The target is the sulfur carrier protein TusA from Gilliamella.

Target sequence: MKADKELNTTGLRCPEPIMMVRKTMRELAVGQVLLVIADDLATTRDIPSFCRHMDHELLSSQIECPPFYYWIKKMH

Starting nanobody, numbered sequentially along the chain: QVQLVESGGGLVQPGGRLRLSCAASGFTGPPLMMQWYRQSPGTERELVAAIFPLVGDTDYGDSVKGRFTISRDNAKTTVYLEMNSLKPEDTATYYCSAMHGGDDYWGRGTQVTVSS

Predicted starting complex, target first:
Amino acid sequence: MKADKELNTTGLRCPEPIMMVRKTMRELAVGQVLLVIADDLATTRDIPSFCRHMDHELLSSQIECPPFYYWIKKMH
Amino acid sequence: QVQLVESGGGLVQPGGRLRLSCAASGFTGPPLMMQWYRQSPGTERELVAAIFPLVGDTDYGDSVKGRFTISRDNAKTTVYLEMNSLKPEDTATYYCSAMHGGDDYWGRGTQVTVSS
């Protein structure tokens, strides 16, 4: 799956990955897709929650084993 | 049971200031992120300010930068919004929200009206 921007948060732990995701999403234009790469297990819970809270679309995720991958589309 | 309770809203003249509070109760520790949103009738809600209570990192909407300050109490369960140099455009219902444990929580809102 293609992304307009990539954000690598490997090596970071809660809350740092979600803080970086929030800041990066603010910089995107509506319709752009962010690829987030993470290895903190907390992101498997926090990223879906963030997408629901911020009304962004989680297009896809690969979370079977680290590193985890999340494709997030900016909807507003 | 989890609750977010906003307070401190009211009527103020342009150029004035207000301090909003959001008290979070029922959480098993500080929330991951707490935020202030605002909404005027007929508009979509707008992010005003956010804080990550454990680390203290903050962020602001462009329309309020330099005028509003988000902060937290020592227990990191109450969040404040200090609003300075208020303008009629700041008139809205202000909502507190929190992310914790994979869930989203919203307060009922407090009205801020800036009018002469």
């Amino acid at each position: 799956m293609k992304a307009d921007k990539e954000l690598n948060t490997t090596g970071l732990r809660c809350p740092e990955p979600i803080m970086m995701v929030r800041k990066t999403m603010r910089e995107l234009a509506v319709g752009q897709v962010l690829l987030v790469i993470a290895d903190d297990l907390a992101t498997t819970r926090d990223i879906p929650s963030f997408c629901r809270h911020m009304d962004h679309e989680l297009l896809s995720s690969q979370i079977e084993c680290p590193p985890f991958y999340y494709w997030i589309k900016k909807m507003h | 049971q989890v609750q977010l309770v906003e307070s401190g809203g009211g009527l103020v003249q342009p150029g004035g200031r207000l301090r909003l509070s959001c008290a979070a109760s029922g959480f098993t520790g500080p929330p991951l992120m707490m935020q202030w949103y605002r909404q005027s009738p007929g508009t979509e809600r707008e992010l005003v300010a956010a804080i990550f209570p454990l680390v203290g990192d903050t962020d602001y909407g462009d329309s309020v930068k330099g005028r509003f300050t988000i902060s937290r109490d020592n227990a990191k369960t109450t969040v404040y919004l200090e609003m300075n140099s208020l303008k009629p455009e700041d008139t809205a219902t202000y909502y507190c929200s929190a992310m914790h444990g994979g869930d989203d929580y919203w307060g009922r809102g407090t009205q801020v009206t800036v009018s002469s």

Every structure and binding outcome here comes from computation rather than experiment.

## Trial 1: D59Y

Binder Asp59, in CDR2, lies against target Arg22 and Arg26 and forms salt bridges with them. With tyrosine in its place, the design scores below the starting nanobody, which remains the current lead. The variant has no reliably modelled pose, but losing the negative charge beside these arginines is a likely cause.

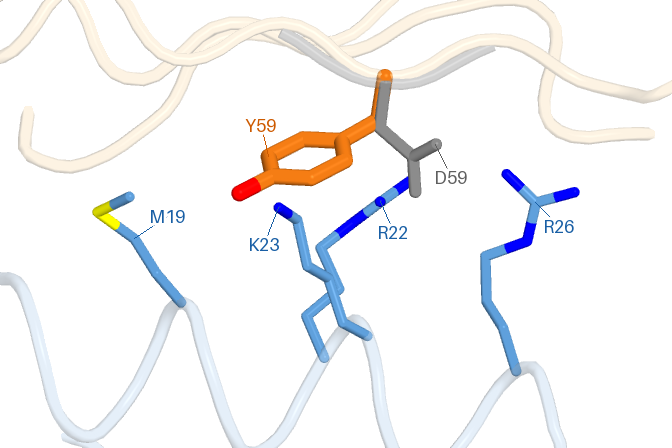
D59Y laid onto the earlier design's pose, with the old side chain in gray, the new one in orange and target Met19, Arg22, Lys23 and Arg26 in blue. The close-ups each come from a single predicted structure, whose polar contacts are dashed; a bond that most other predictions lack is treated as absent in the text.

## Trial 2: D57E

This substitution lengthens Asp57 in CDR2, which touches target Met19 and pairs with the charge of Lys23. The variant is predicted to bind more tightly and becomes the current lead. Glu57 has the same partners, so the contacts alone do not explain the gain. Its extra methylene may let the carboxylate reach the lysine more comfortably.

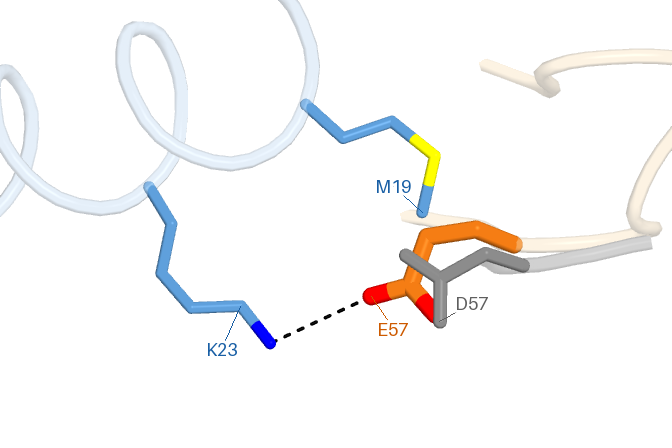
D57E beside target Met19 and Lys23.

## Trial 3: V55W

Val55 of CDR2, which rests on target Pro15 and Met19, becomes tryptophan. The substitution is predicted to be deleterious and is dropped. No dependable pose emerges. Both side chains are hydrophobic, so the likely difficulty is fitting a large indole where a compact valine sits.

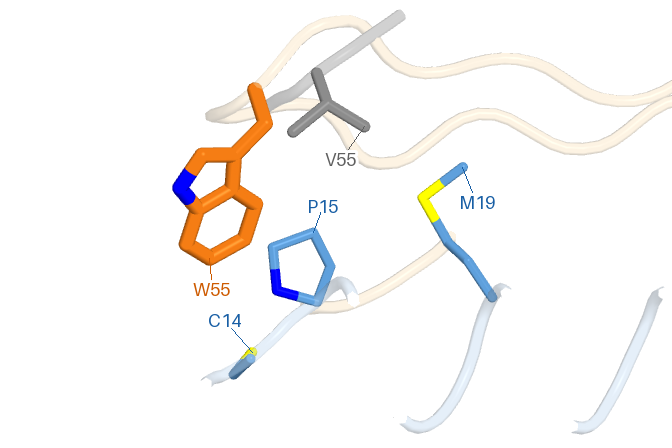
V55W with target Cys14, Pro15 and Met19.

## Trial 4: F52W

In CDR2, Phe52 lies across Ile18, Met19 and Arg22 on a target helix. Exchanging it for tryptophan gives a design that scores below the current lead. The binder can no longer be placed with confidence. Aromatic character is apparently not enough, and this surface may match the smaller phenyl ring more closely.

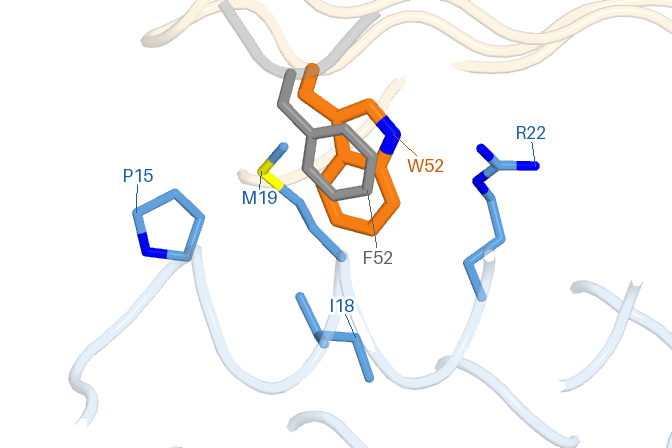
F52W with target Pro15, Ile18, Met19 and Arg22.

## Trial 5: M99W

Tryptophan replaces Met99, the CDR3 residue nestled against target Ser49, Phe50 and His53. Weaker binding is predicted, so methionine stays. The modelled complex is too uncertain to show new contacts. A flexible methionine can probably follow this helical surface in a way that a rigid ring cannot.

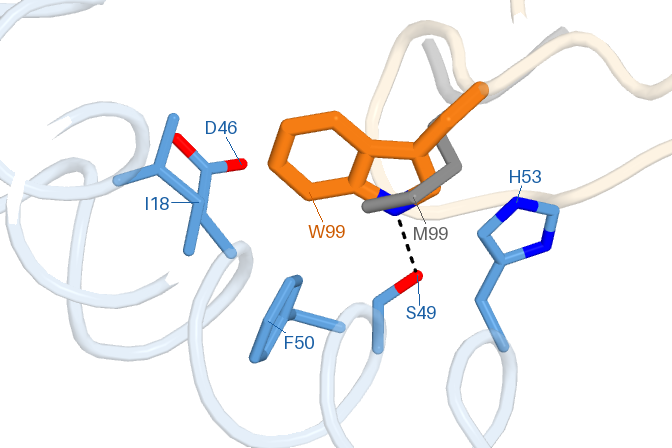
M99W among target Ile18, Asp46, Ser49, Phe50 and His53.

## Trial 6: P53I

Binder Pro53, in CDR2, has no consistent contact with the target. Changing it to isoleucine is predicted to be neutral, and the current lead keeps proline. Ile53 finds no lasting partner either, which may explain the tolerance. Elsewhere, binder Gln35 settles against target His53, while binder Asp104 loses its hydrogen bond to that histidine.

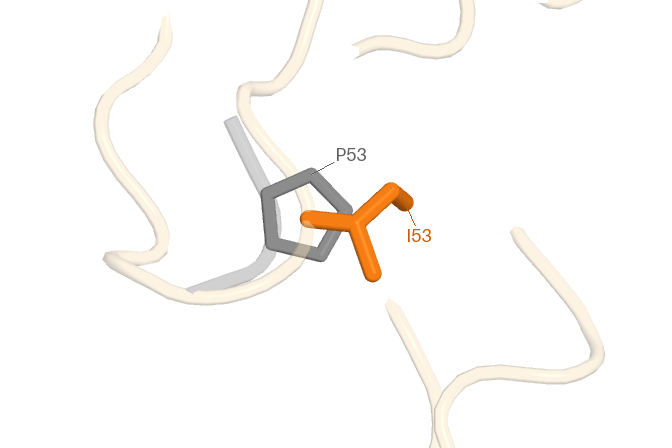
P53I, with no target residue near enough to be drawn.

## Trial 7: L32G

Leu32 in CDR1 fits against target Pro15, Ile18 and Asp46, and glycine removes its side chain altogether. The variant scores far below the current lead and yields no trustworthy pose. The leucine probably acts as a hydrophobic anchor where a target loop meets helical residues. Glycine may also loosen CDR1.

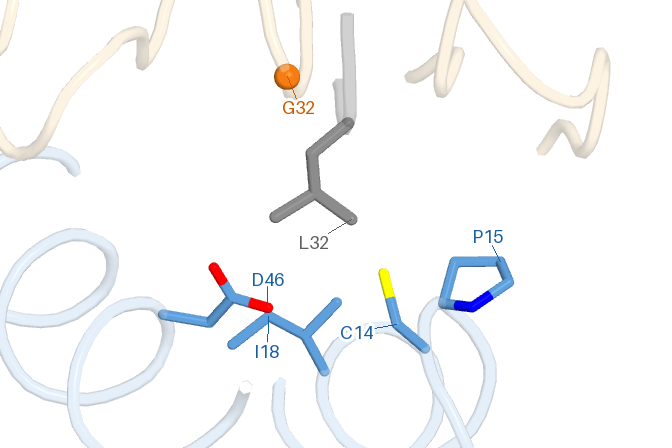
L32G with target Cys14, Pro15, Ile18 and Asp46.

## Trial 8: Q35E

Gln35 of CDR1 hydrogen-bonds to target His53. Glutamate keeps much the same shape and adds a negative charge. The substitution is predicted to be beneficial and joins D57E in the current lead.

Glu35 retains the hydrogen bond and gains a salt bridge to target Arg22. Hydrogen bonds from binder Ser97 to target His53 and from binder Asp104 to target Ser49 are lost. A better charge match with this basic part of the target plausibly outweighs those losses.

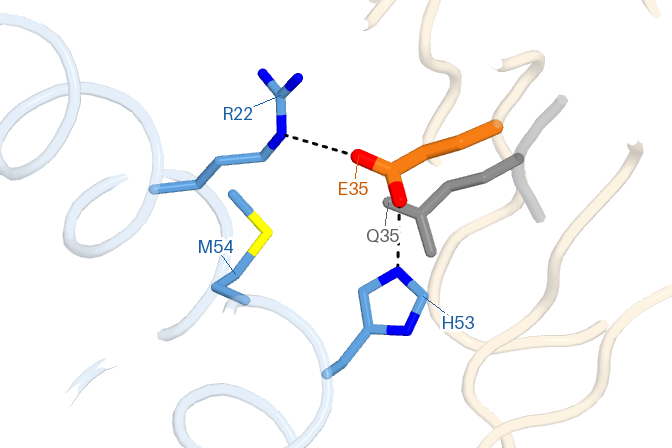
Q35E with target Arg22, His53 and Met54.

## Trial 9: S97A

Ser97 in CDR3 now only grazes target His53, and alanine removes its hydroxyl. This design scores above the current lead and takes its place, carrying D57E, Q35E and S97A. Ala97 is just as marginal a contact, so direct interactions do not account for the gain. Shedding a hydroxyl that no longer bonds to the histidine may lower the cost of excluding water from the interface.

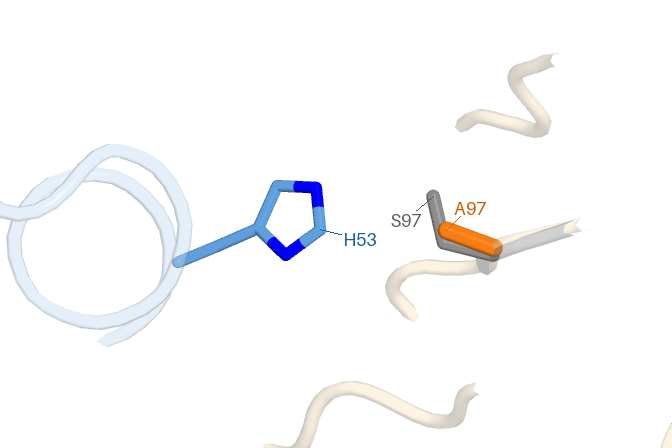
S97A next to target His53.

## Trial 10: E35Q

Binder Glu35, which in the current lead hydrogen-bonds to target His53, reverts to glutamine. The variant is predicted to bind much more weakly, and glutamate is retained.

Gln35 keeps the hydrogen bond and also leans on the histidine. Binder Met33 gains contact with target His53 and Met54, and binder Tyr37 hydrogen-bonds to the His53 backbone. However, binder Phe52 leaves target Ile18, binder Val55 leaves target Pro15, and binder Gly102 loses a backbone hydrogen bond to target Ser49. The charge may help seat the whole binder, even though the current lead no longer shows the Glu35 salt bridge.

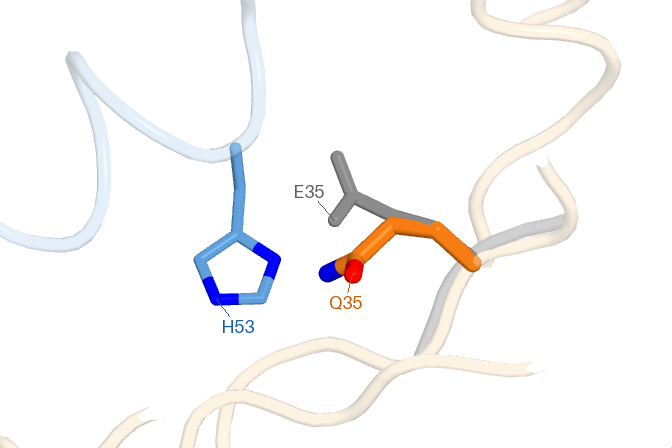
E35Q near target His53, with the old binder laid onto the new pose.

## Trial 11: L32I

Binder Leu32, in contact with target Pro15, Ile18 and Asp46, is swapped for its isomer. The result scores below the current lead. Ile32 keeps target Pro15 and Ile18 but trades Asp46 for Cys14, and binder Asp59 no longer lies closely against target Arg22. Branching nearer the backbone seems to alter the fit, which suggests that shape matters here as well as hydrophobicity.

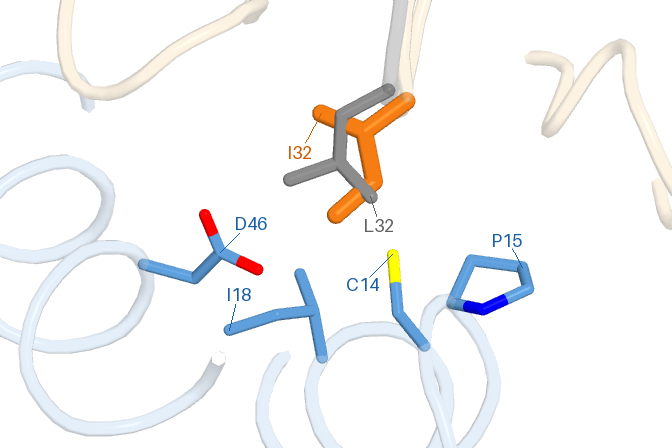
L32I with target Cys14, Pro15, Ile18 and Asp46.

## Trial 12: D59Y

Tyrosine again replaces binder Asp59, now alongside D57E, Q35E and S97A. The aspartate rests on target Arg22 and forms salt bridges with Arg22 and Arg26. The substitution is predicted to be strongly deleterious. No credible pose is found, and the added charge at binder position 35 apparently cannot stand in for an acid here.

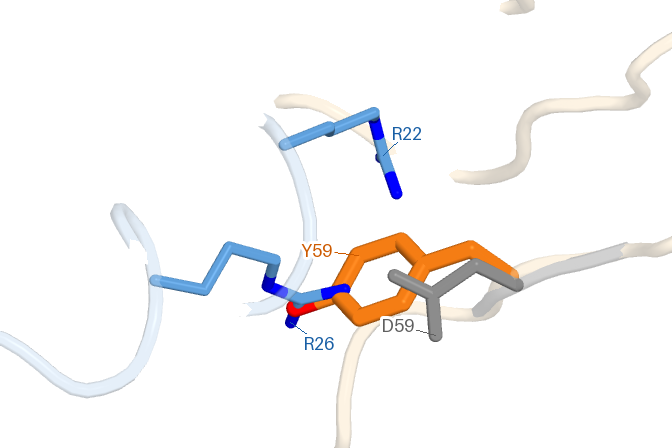
D59Y laid onto the earlier design's pose, beside target Arg22 and Arg26.

## Trial 13: M99W

Binder Met99 still touches target Ser49, Phe50 and His53 when tryptophan is tried in the current lead. Much weaker binding is predicted.

Trp99 keeps those partners, reaches target Ile18 and Asp46, and hydrogen-bonds to Ser49. Meanwhile binder Leu32 gives up Ile18 and Asp46 and meets target Cys14. Binder Gly102 loses its backbone hydrogen bond to target Arg52, and binder Asp59 gains packing against target Arg26. The indole appears to crowd the leucine out of its site, gaining contacts at a neighbour's expense.

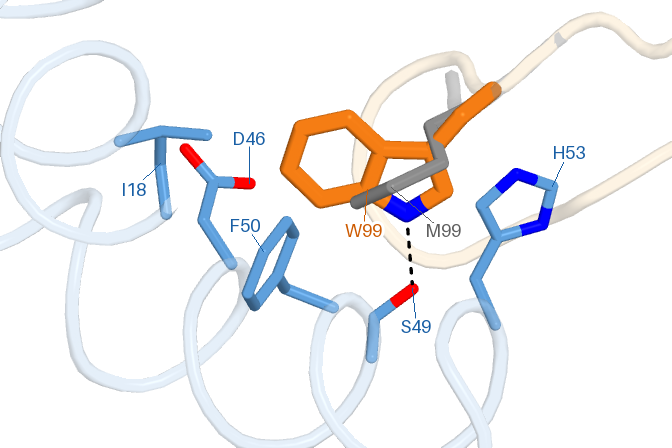
M99W with target Ile18, Asp46, Ser49, Phe50 and His53.

## Trial 14: L32N

Asparagine puts a polar amide where binder Leu32 meets target Pro15, Ile18 and Asp46. The design scores far below the current lead. Its pose is unresolved, but an amide is presumably costly to bury against the nonpolar proline and isoleucine.

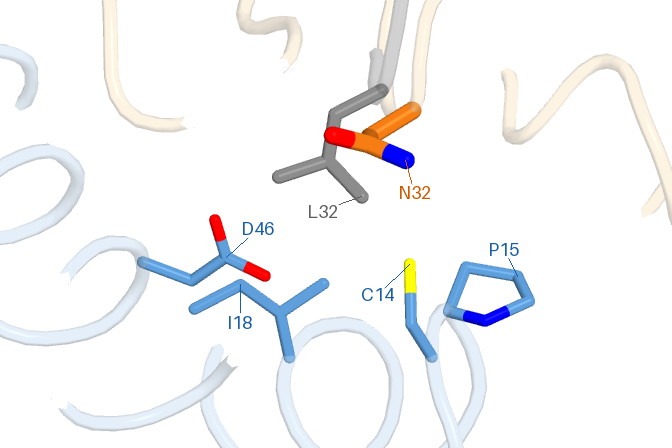
L32N with target Cys14, Pro15, Ile18 and Asp46.

## Trial 15: D59W

Binder Asp59, the charge partner of target Arg22 and Arg26, becomes tryptophan. This variant is predicted to bind far more weakly than the current lead, and no convincing complex is modelled. Aromatic rings can stack on arginine, but neither ring tried here seems to make up for the salt bridges. Lost charge and added bulk could both contribute.

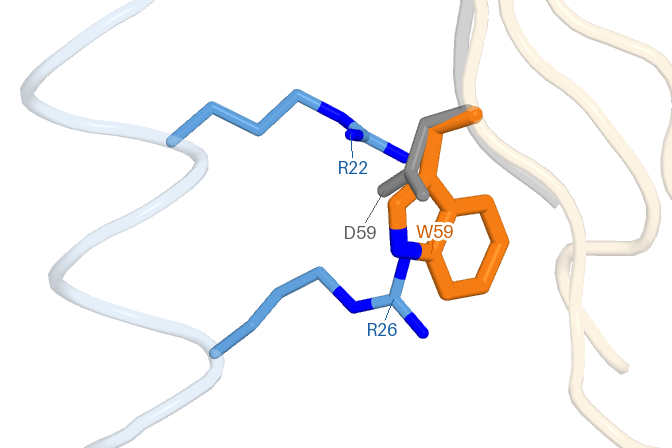
D59W laid onto the earlier design's pose, with target Arg22 and Arg26.

## Trial 16: L32A

Alanine trims binder Leu32 to a methyl group at its contact with target Pro15, Ile18 and Asp46. The predicted effect is strongly deleterious, and the binder's placement is uncertain. Alanine is nonpolar and restrains the backbone more than glycine does, so missing side-chain volume is the likeliest explanation for both.

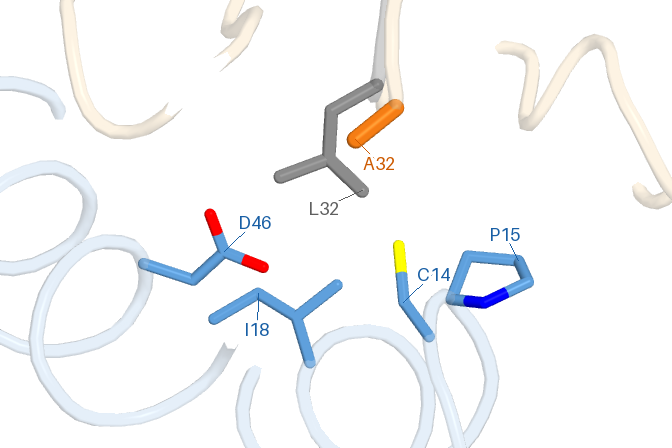
L32A with target Cys14, Pro15, Ile18 and Asp46.

## What the predictions favor

The best design is the lead from trial 9, with Q35E, D57E and S97A. It scores far above the starting nanobody, and its interface is predicted with moderate confidence.

Final sequence: QVQLVESGGGLVQPGGRLRLSCAASGFTGPPLMMEWYRQSPGTERELVAAIFPLVGETDYGDSVKGRFTISRDNAKTTVYLEMNSLKPEDTATYYCAAMHGGDDYWGRGTQVTVSS

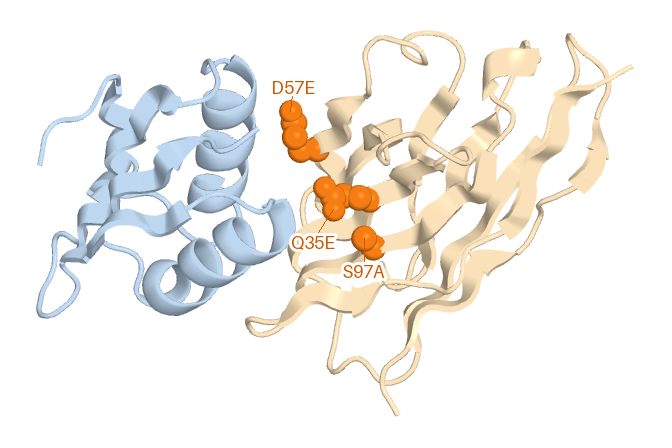
The whole final complex, with the target in pale blue, the binder in pale orange and the Q35E, D57E and S97A side chains as orange spheres.

The predictions favor closely fitted hydrophobic side chains over target Pro15, Ile18 and Met19: leucine at binder position 32, phenylalanine at 52 and valine at 55. They also favor a flexible methionine at 99 against target Ser49, Phe50 and His53.

Acidic binder residues suit the neighbouring basic surface. Asp59 pairs with target Arg22 and Arg26, Glu35 hydrogen-bonds to target His53, and Glu57 lies on target Met19. The salt bridges first seen for these glutamates are absent from the final model, so their benefit cannot be tied firmly to those pairings. With Glu35 present, alanine is preferred to serine at 97. Binder Asp104 and Trp106 also meet target His53, and the backbone of binder Gly102 bonds to target Ser49 and Arg52, though these positions are untested.

The predictions argue against shrinking, rebranching or adding polarity to binder Leu32, putting an aromatic at 59, removing the charge at 35, and placing tryptophan at 52, 55 or 99. On this target they favor matched shape and charge over added bulk.